Designing a minibinder against System killer suppression protein

A glutamine, able both to donate and to accept hydrogen bonds, sits on a helix of the target, System killer suppression protein from Alphaproteobacteria. The site around it mixes hydrophobic and charged residues.

Target sequence: MELDFSSKKLRRQMESEAELKKAFGQLAKPIQMRLGVLANAPTLADVPRTPPERCHELKMNLAGRFAVVLKDNWRLIFRPDHQPVPTKEDGGIDPLRVTAIMIEAVDDYHGK

Starting 63-residue minibinder: SRYIFFQFDKEAARKNYDKFVKPLIEKMKKRGVSDEEIEKALKEIKELLKGDGPIGYFLVRLP

Computed backbone of the complex, before any changes:
Amino acid sequence: MELDFSSKKLRRQMESEAELKKAFGQLAKPIQMRLGVLANAPTLADVPRTPPERCHELKMNLAGRFAVVLKDNWRLIFRPDHQPVPTKEDGGIDPLRVTAIMIEAVDDYHGK
Amino acid sequence: SRYIFFQFDKEAARKNYDKFVKPLIEKMKKRGVSDEEIEKALKEIKELLKGDGPIGYFLVRLP
Repeated sequence: MELDFSSKKLRRQMESEAELKKAFGQLAKPIQMRLGVLANAPTLADVPRTPPERCHELKMNLAGRFAVVLKDNWRLIFRPDHQPVPTKEDGGIDPLRVTAIMIEAVDDYHGK
Repeated sequence: SRYIFFQFDKEAARKNYDKFVKPLIEKMKKRGVSDEEIEKALKEIKELLKGDGPIGYFLVRLP
């Protein structure tokens, strides 16, 4: 899929191996691997829902956002980058029609 | 702006650089990347090949 970044800082941190390592330390390699999976998937439906990625839609106030697992409780958070967002007849997001995403955060889901 | 994510095996790129970069250049051109940005991307690859580690990657901004 096509990738964009929600901020210049995040884009800067993820633009190279050196910047990833500087910003994220031991998470740098997992982030690089997940970015590769996301970039190579033709659609959001092609992103593995199984380990190690465990791609899933977030709930509640984060509904419409998705996560892939990085390491332990750490996640790469993103959303469909379409206007409007593709939906099924039931109103849910249609992952078969999502071909572009916006990377939003690296976050520790344990809510630190 | 959206980005193309390139990830590559540095050893394979060192073995046959010209054969390695040709399909990358074609992909960038198909996506409307300027010759100036393509040249910057090629310079980035060459710098990555000087560095340690088996895997290189870089981002190319789409117009």

All structures and outcomes here were computed, not measured. Each variant was built on the best design so far and compared with it, beginning with the starting binder, which could not be placed reliably on the target.

The first variant combined R2I, in the binder's opening loop, with Y57S, in its second strand. Predicted affinity declined. The mutations removed a charge and an aromatic ring, but with no reliable binding mode before or after, contacts could not explain the result.

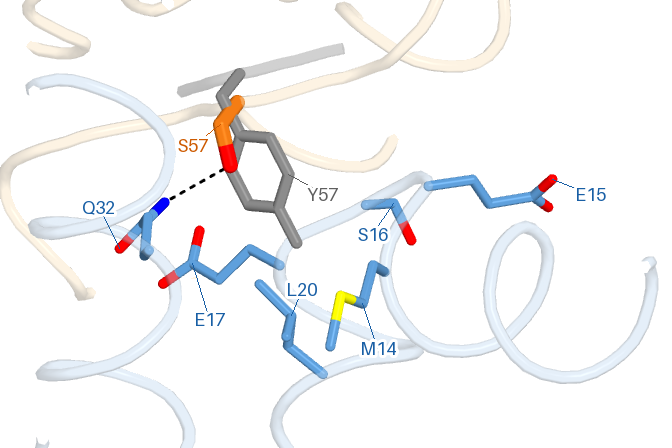
Y57S near target M14, S16 and Q32, with the old side chain gray, the new one orange and target residues blue. In every panel, a dashed line is a polar contact in that particular model; some don't hold up in repeat predictions, and the text doesn't count them.

R2E with L59F, in the second strand, was a predicted loss for binding. Placement remained uncertain, so neither the charge reversal nor the bulkier side chain could be tied to a contact.

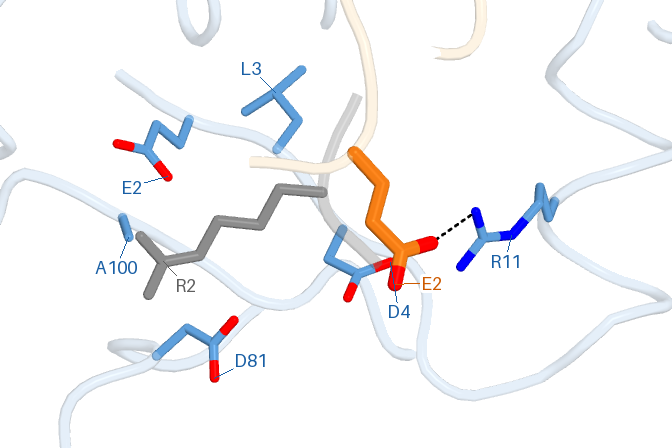
R2E near target E2, D4 and D81.

Under I4L, in the first strand, and Y57H, the modelled interface became far stronger. The binder now had a defined position. Its H57 hydrogen-bonded to target Q32 and the backbone of M14 and S16, while resting against S16, E17, L20 and Q32. Binder L4 made no consistent contact, so histidine was the likelier contributor, though it was not tested alone. Both mutations were kept.

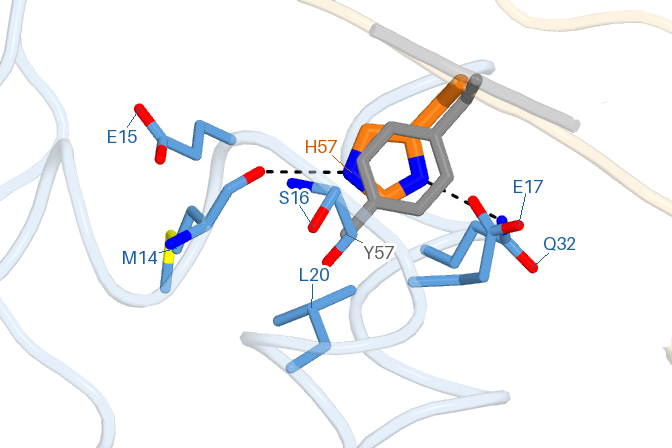
Y57H among target M14, S16, E17, L20 and Q32.

For H57Y with L62I, in the binder's closing loop, predicted affinity fell steeply. Tyrosine still bonded to the target backbone but lost the hydrogen bond to Q32, while isoleucine touched target E2 as leucine had. Binder Q7 and I55 also lost contacts with Q32, and binder K10 its salt bridge to target E17. The larger ring may have unsettled its neighbors.

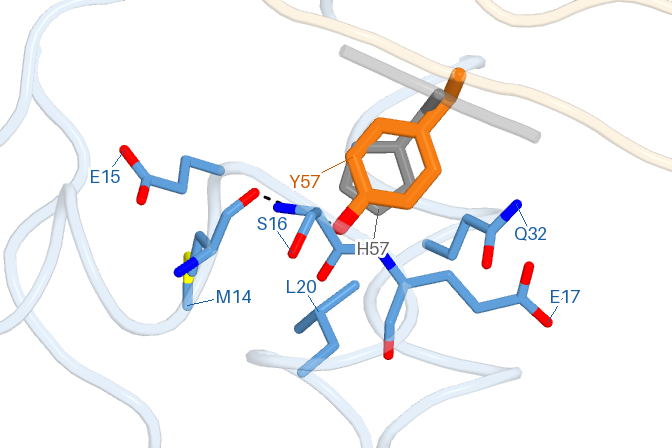
H57Y beside target M14, S16, E17 and Q32.

I55A, in the second strand, was a computed loss for binding. Isoleucine had lain against target Q32 and M33 and made a backbone hydrogen bond to Q32. Alanine only grazed E17 and Q32, and binder Q7 lost its bond to the Q32 backbone. A methyl group was probably too small to support this region.

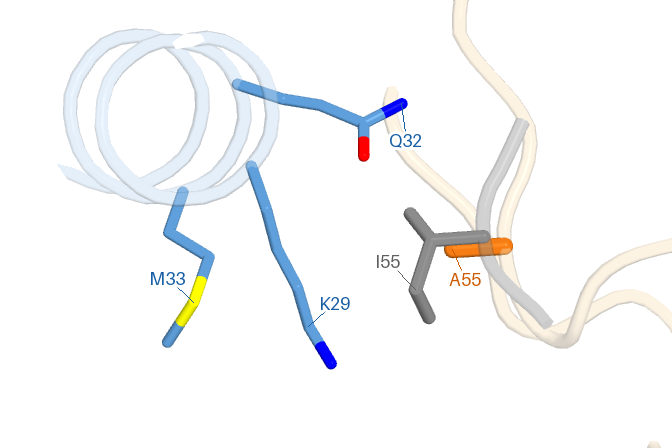
I55A near target K29, Q32 and M33.

With F5L and R61K, one in each strand, the predicted interface grew stronger. Leucine kept phenylalanine's hydrophobic contacts with target L3, L35 and A39, giving up G36. Binder R61 had sat near the similarly positive target R11, whereas lysine made no lasting contact. Better fit, less repulsion or both may have outweighed the loss of binder K10's salt bridge and I55's packing. Both mutations were carried forward.

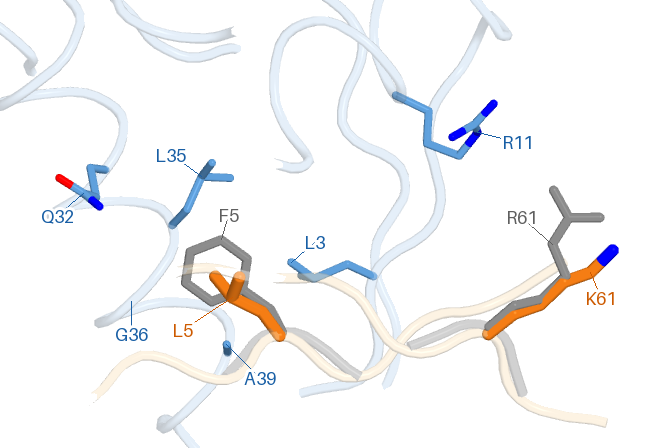
F5L and R61K with target L3, R11, L35 and A39.

L5M with L62H brought a large decline in expected affinity. Methionine reached target G36 but left L3, and histidine only brushed target E2. The binder shifted, and its R31, in the second helix, lost both packing and a salt bridge with E2. Either mutation could have caused the movement.

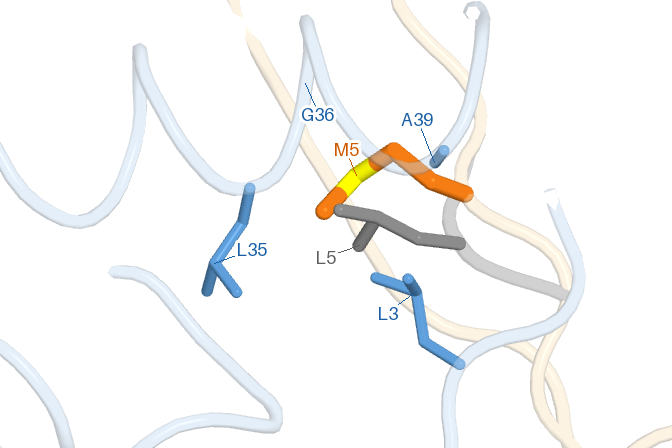
L5M against target L3, L35, G36 and A39.

H57F was a predicted loss for binding. In the best design so far, H57 touched target S16 and Q32 and hydrogen-bonded to the M14 backbone. Phenylalanine added contacts with target E15, L20 and L35, but its ring could not make that bond, and binder Q7 lost its bond to Q32. Broader packing apparently did not compensate.

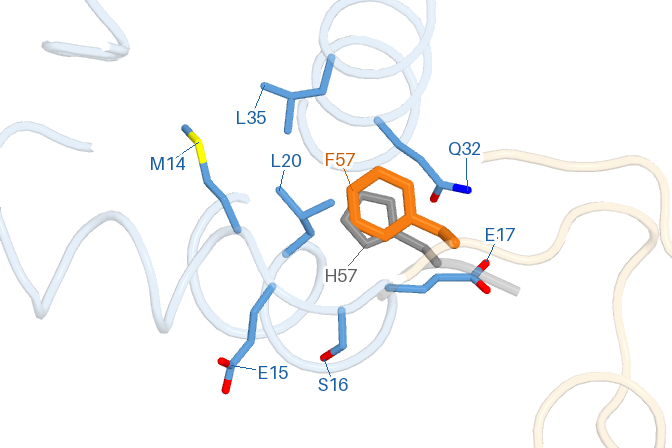
H57F among target M14, E15, L20, Q32 and L35.

Under H57M, the modelled interface became weaker. Methionine lay against target S16, L20 and Q32 without bonding to the M14 backbone. Together with H57F, this suggested that histidine's polar ring offered something that hydrophobic bulk did not.

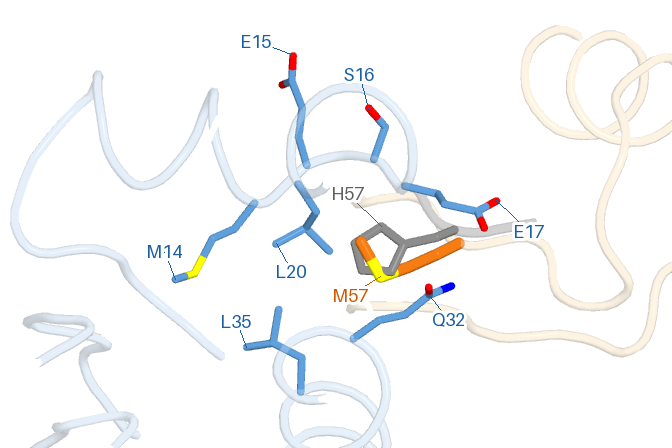
H57M near target M14, S16, L20 and Q32.

For R2H with Q7Y, in the first strand, predicted affinity dropped. Arginine had formed salt bridges with target E2 and D81, and histidine replaced them with hydrogen bonds. Tyrosine leaned on target Q32 and G36 but lacked glutamine's bond to the Q32 backbone. These losses seemed to outweigh the hydrogen bonds that binder H57 regained with target S16 and Q32.

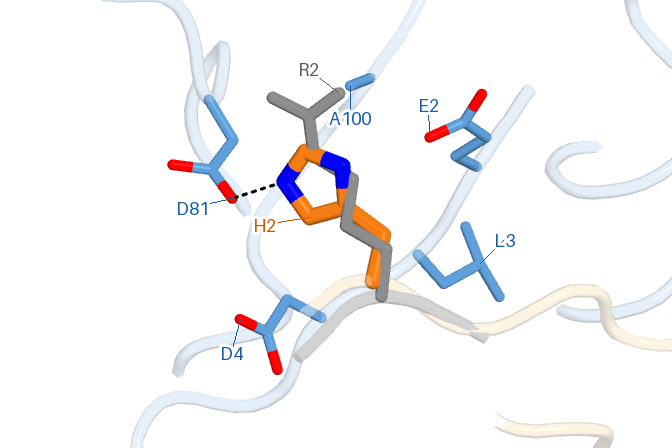
R2H beside target E2, D4 and D81.

S1N with R2A was a large computed loss for binding. Binder position 1 made only glancing contacts either way. Alanine still touched target E2 but gave up both salt bridges, a hydrogen bond to the D81 backbone and packing against A100. Removing the long positive side chain from this acidic patch was the likelier cause.

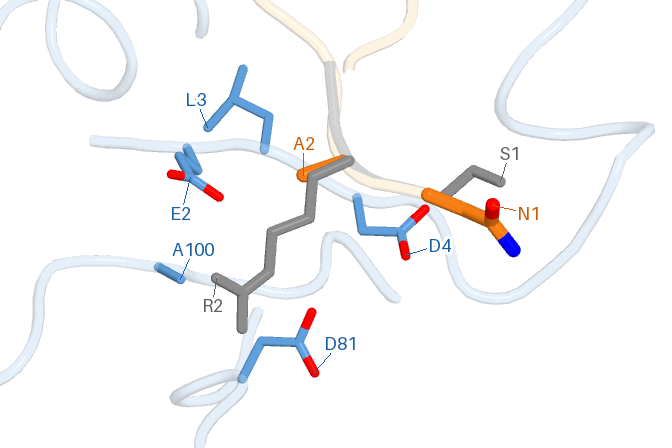
S1N and R2A near target E2, D4, D81 and A100.

Under Q7E and L59G, the predicted interface became far weaker, and the binder could no longer be placed with confidence. Its Q7 had bonded to the target Q32 backbone, and its L59 had covered target F5 and E15. Glutamate lacks glutamine's side-chain donor, while glycine removes packing and tends to destabilize strands, so either could have been responsible.

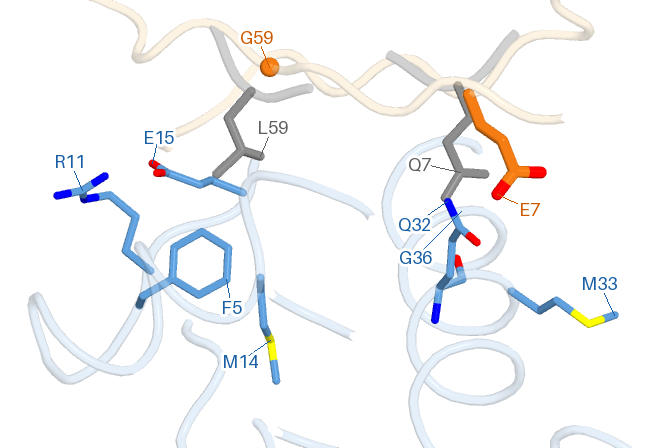
Q7E and L59G, overlaid on the earlier design's pose, with target F5, E15 and Q32.

H57F with L59V sent expected affinity sharply down, again leaving no dependable binding mode. Since H57F alone had cost less, valine probably added to the damage, perhaps by being too short to reach target F5 and E15.

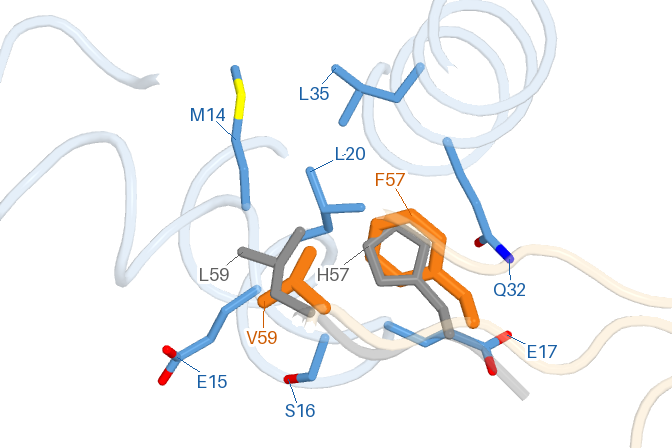
H57F and L59V with target M14, E15, S16 and Q32.

F58Q, in the second strand, with L62P was a major predicted loss for binding. Binder position 58 hardly met the target in either form, while proline abandoned leucine's contact with target E2. Binder L5 lost its packing against target L3, and binder R31 against E2, although contacts appeared elsewhere. Effects on the binder's own fold were also possible.

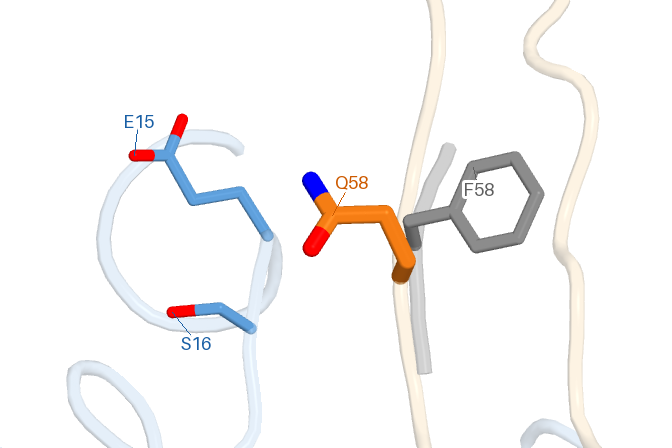
F58Q near target E15 and S16.

With Y3I, in the first strand, and I55S, the modelled interface became much weaker. Isoleucine preserved the backbone-to-backbone hydrogen bond with target L3 but lost tyrosine's contacts with target F5 and R11. Binder R2, L5 and L62 each lost a packing contact too. Binder I55 was by now only marginally involved, so the missing aromatic ring seemed the more plausible cause.

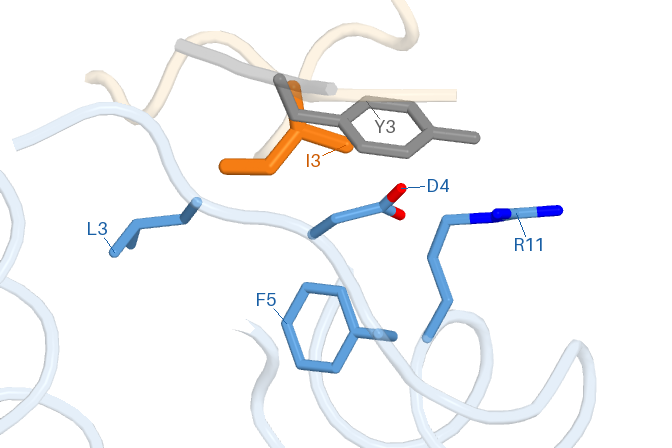
Y3I beside target L3, F5 and R11.

R31N lowered predicted affinity. Arginine had reached from the binder's second helix to lie against target E2 and form a salt bridge. The shorter, neutral asparagine scarcely touched it, suggesting that length and charge mattered here.

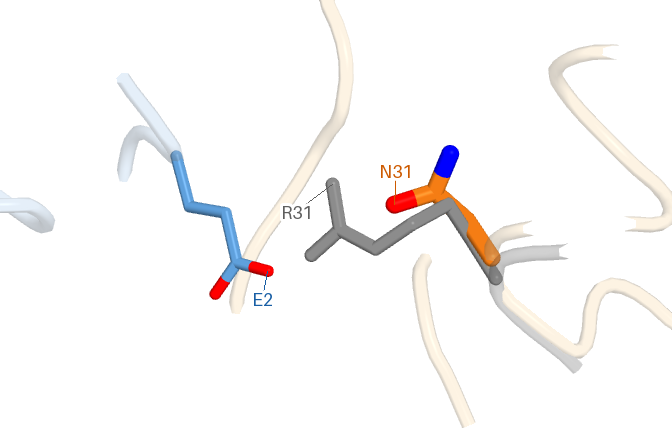
R31N opposite target E2.

Q7H was a computed gain for binding. Histidine retained the hydrogen bond to the target Q32 backbone and added packing against Q32, M33 and G36, while binder H57 picked up target L35. The ring apparently supplied extra surface while preserving the bond that tyrosine had lost. This mutation was kept.

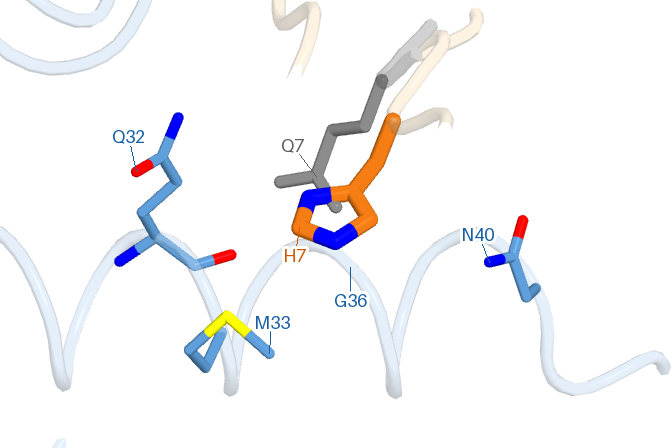
Q7H against target Q32, M33 and G36.

Under R2M and L62V, the predicted interface weakened. Methionine contacted target E2, L3, D4 and A100 but made neither salt bridge nor the bond to the D81 backbone, and valine only skimmed E2. Packing, including a new contact between binder L4 and target E2, seemingly could not replace what was lost.

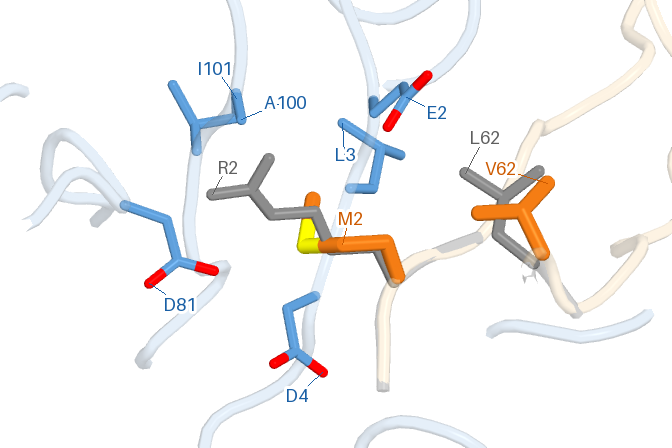
R2M and L62V with target E2, D4, D81 and A100.

For L4H with R31H, expected affinity fell a long way. Binder H31 made a hydrogen bond to target E2 in place of the salt bridge. Binder L4 had only grazed E2, and H4 made no stable contact. These modest changes did not fully explain so large a drop.

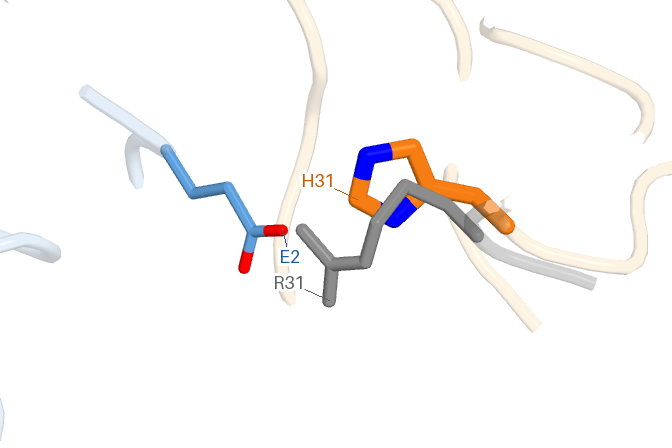
R31H opposite target E2.

The best design overall carried I4L, F5L, Q7H, Y57H and R61K. It had a confidently modelled interface and was predicted to bind far better than the start.

Final sequence: SRYLLFHFDKEAARKNYDKFVKPLIEKMKKRGVSDEEIEKALKEIKELLKGDGPIGHFLVKLP

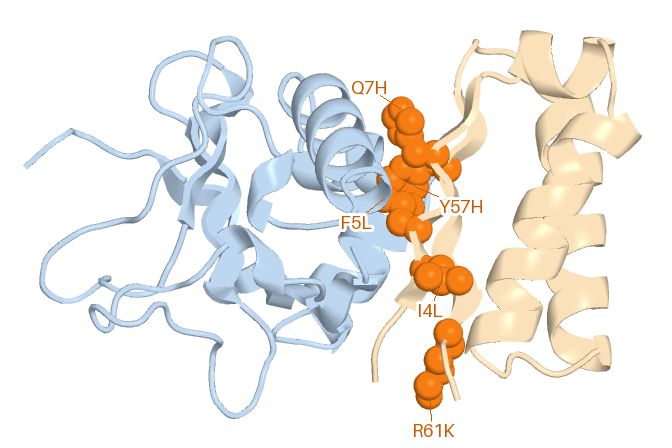
The final complex, with the target pale blue, the binder pale orange and side chains that differ from the start as orange spheres.

The predictions favored a binder whose first strand paired with the target backbone at L3, with tyrosine at binder position 3 over target F5 and R11. They favored histidines at binder positions 7 and 57, which combined packing with hydrogen bonds to the target backbone at Q32 and M14, respectively. Leucine suited binder position 5 against target L3, L35 and A39, position 59 against target F5, R11 and E15, and position 62 against target E2. Isoleucine suited binder position 55, beside target Q32. The target's acidic patch was best met by arginines, with binder R2 bridging E2 and D81 and binder R31 also engaging E2.

Several of these preferences rested on paired mutations and were therefore less certain. With that caveat, the predictions argued against neutralizing either arginine, putting a purely hydrophobic residue at binder position 57, trimming the side chains at 55 or 59, and placing a positive charge close to target R11.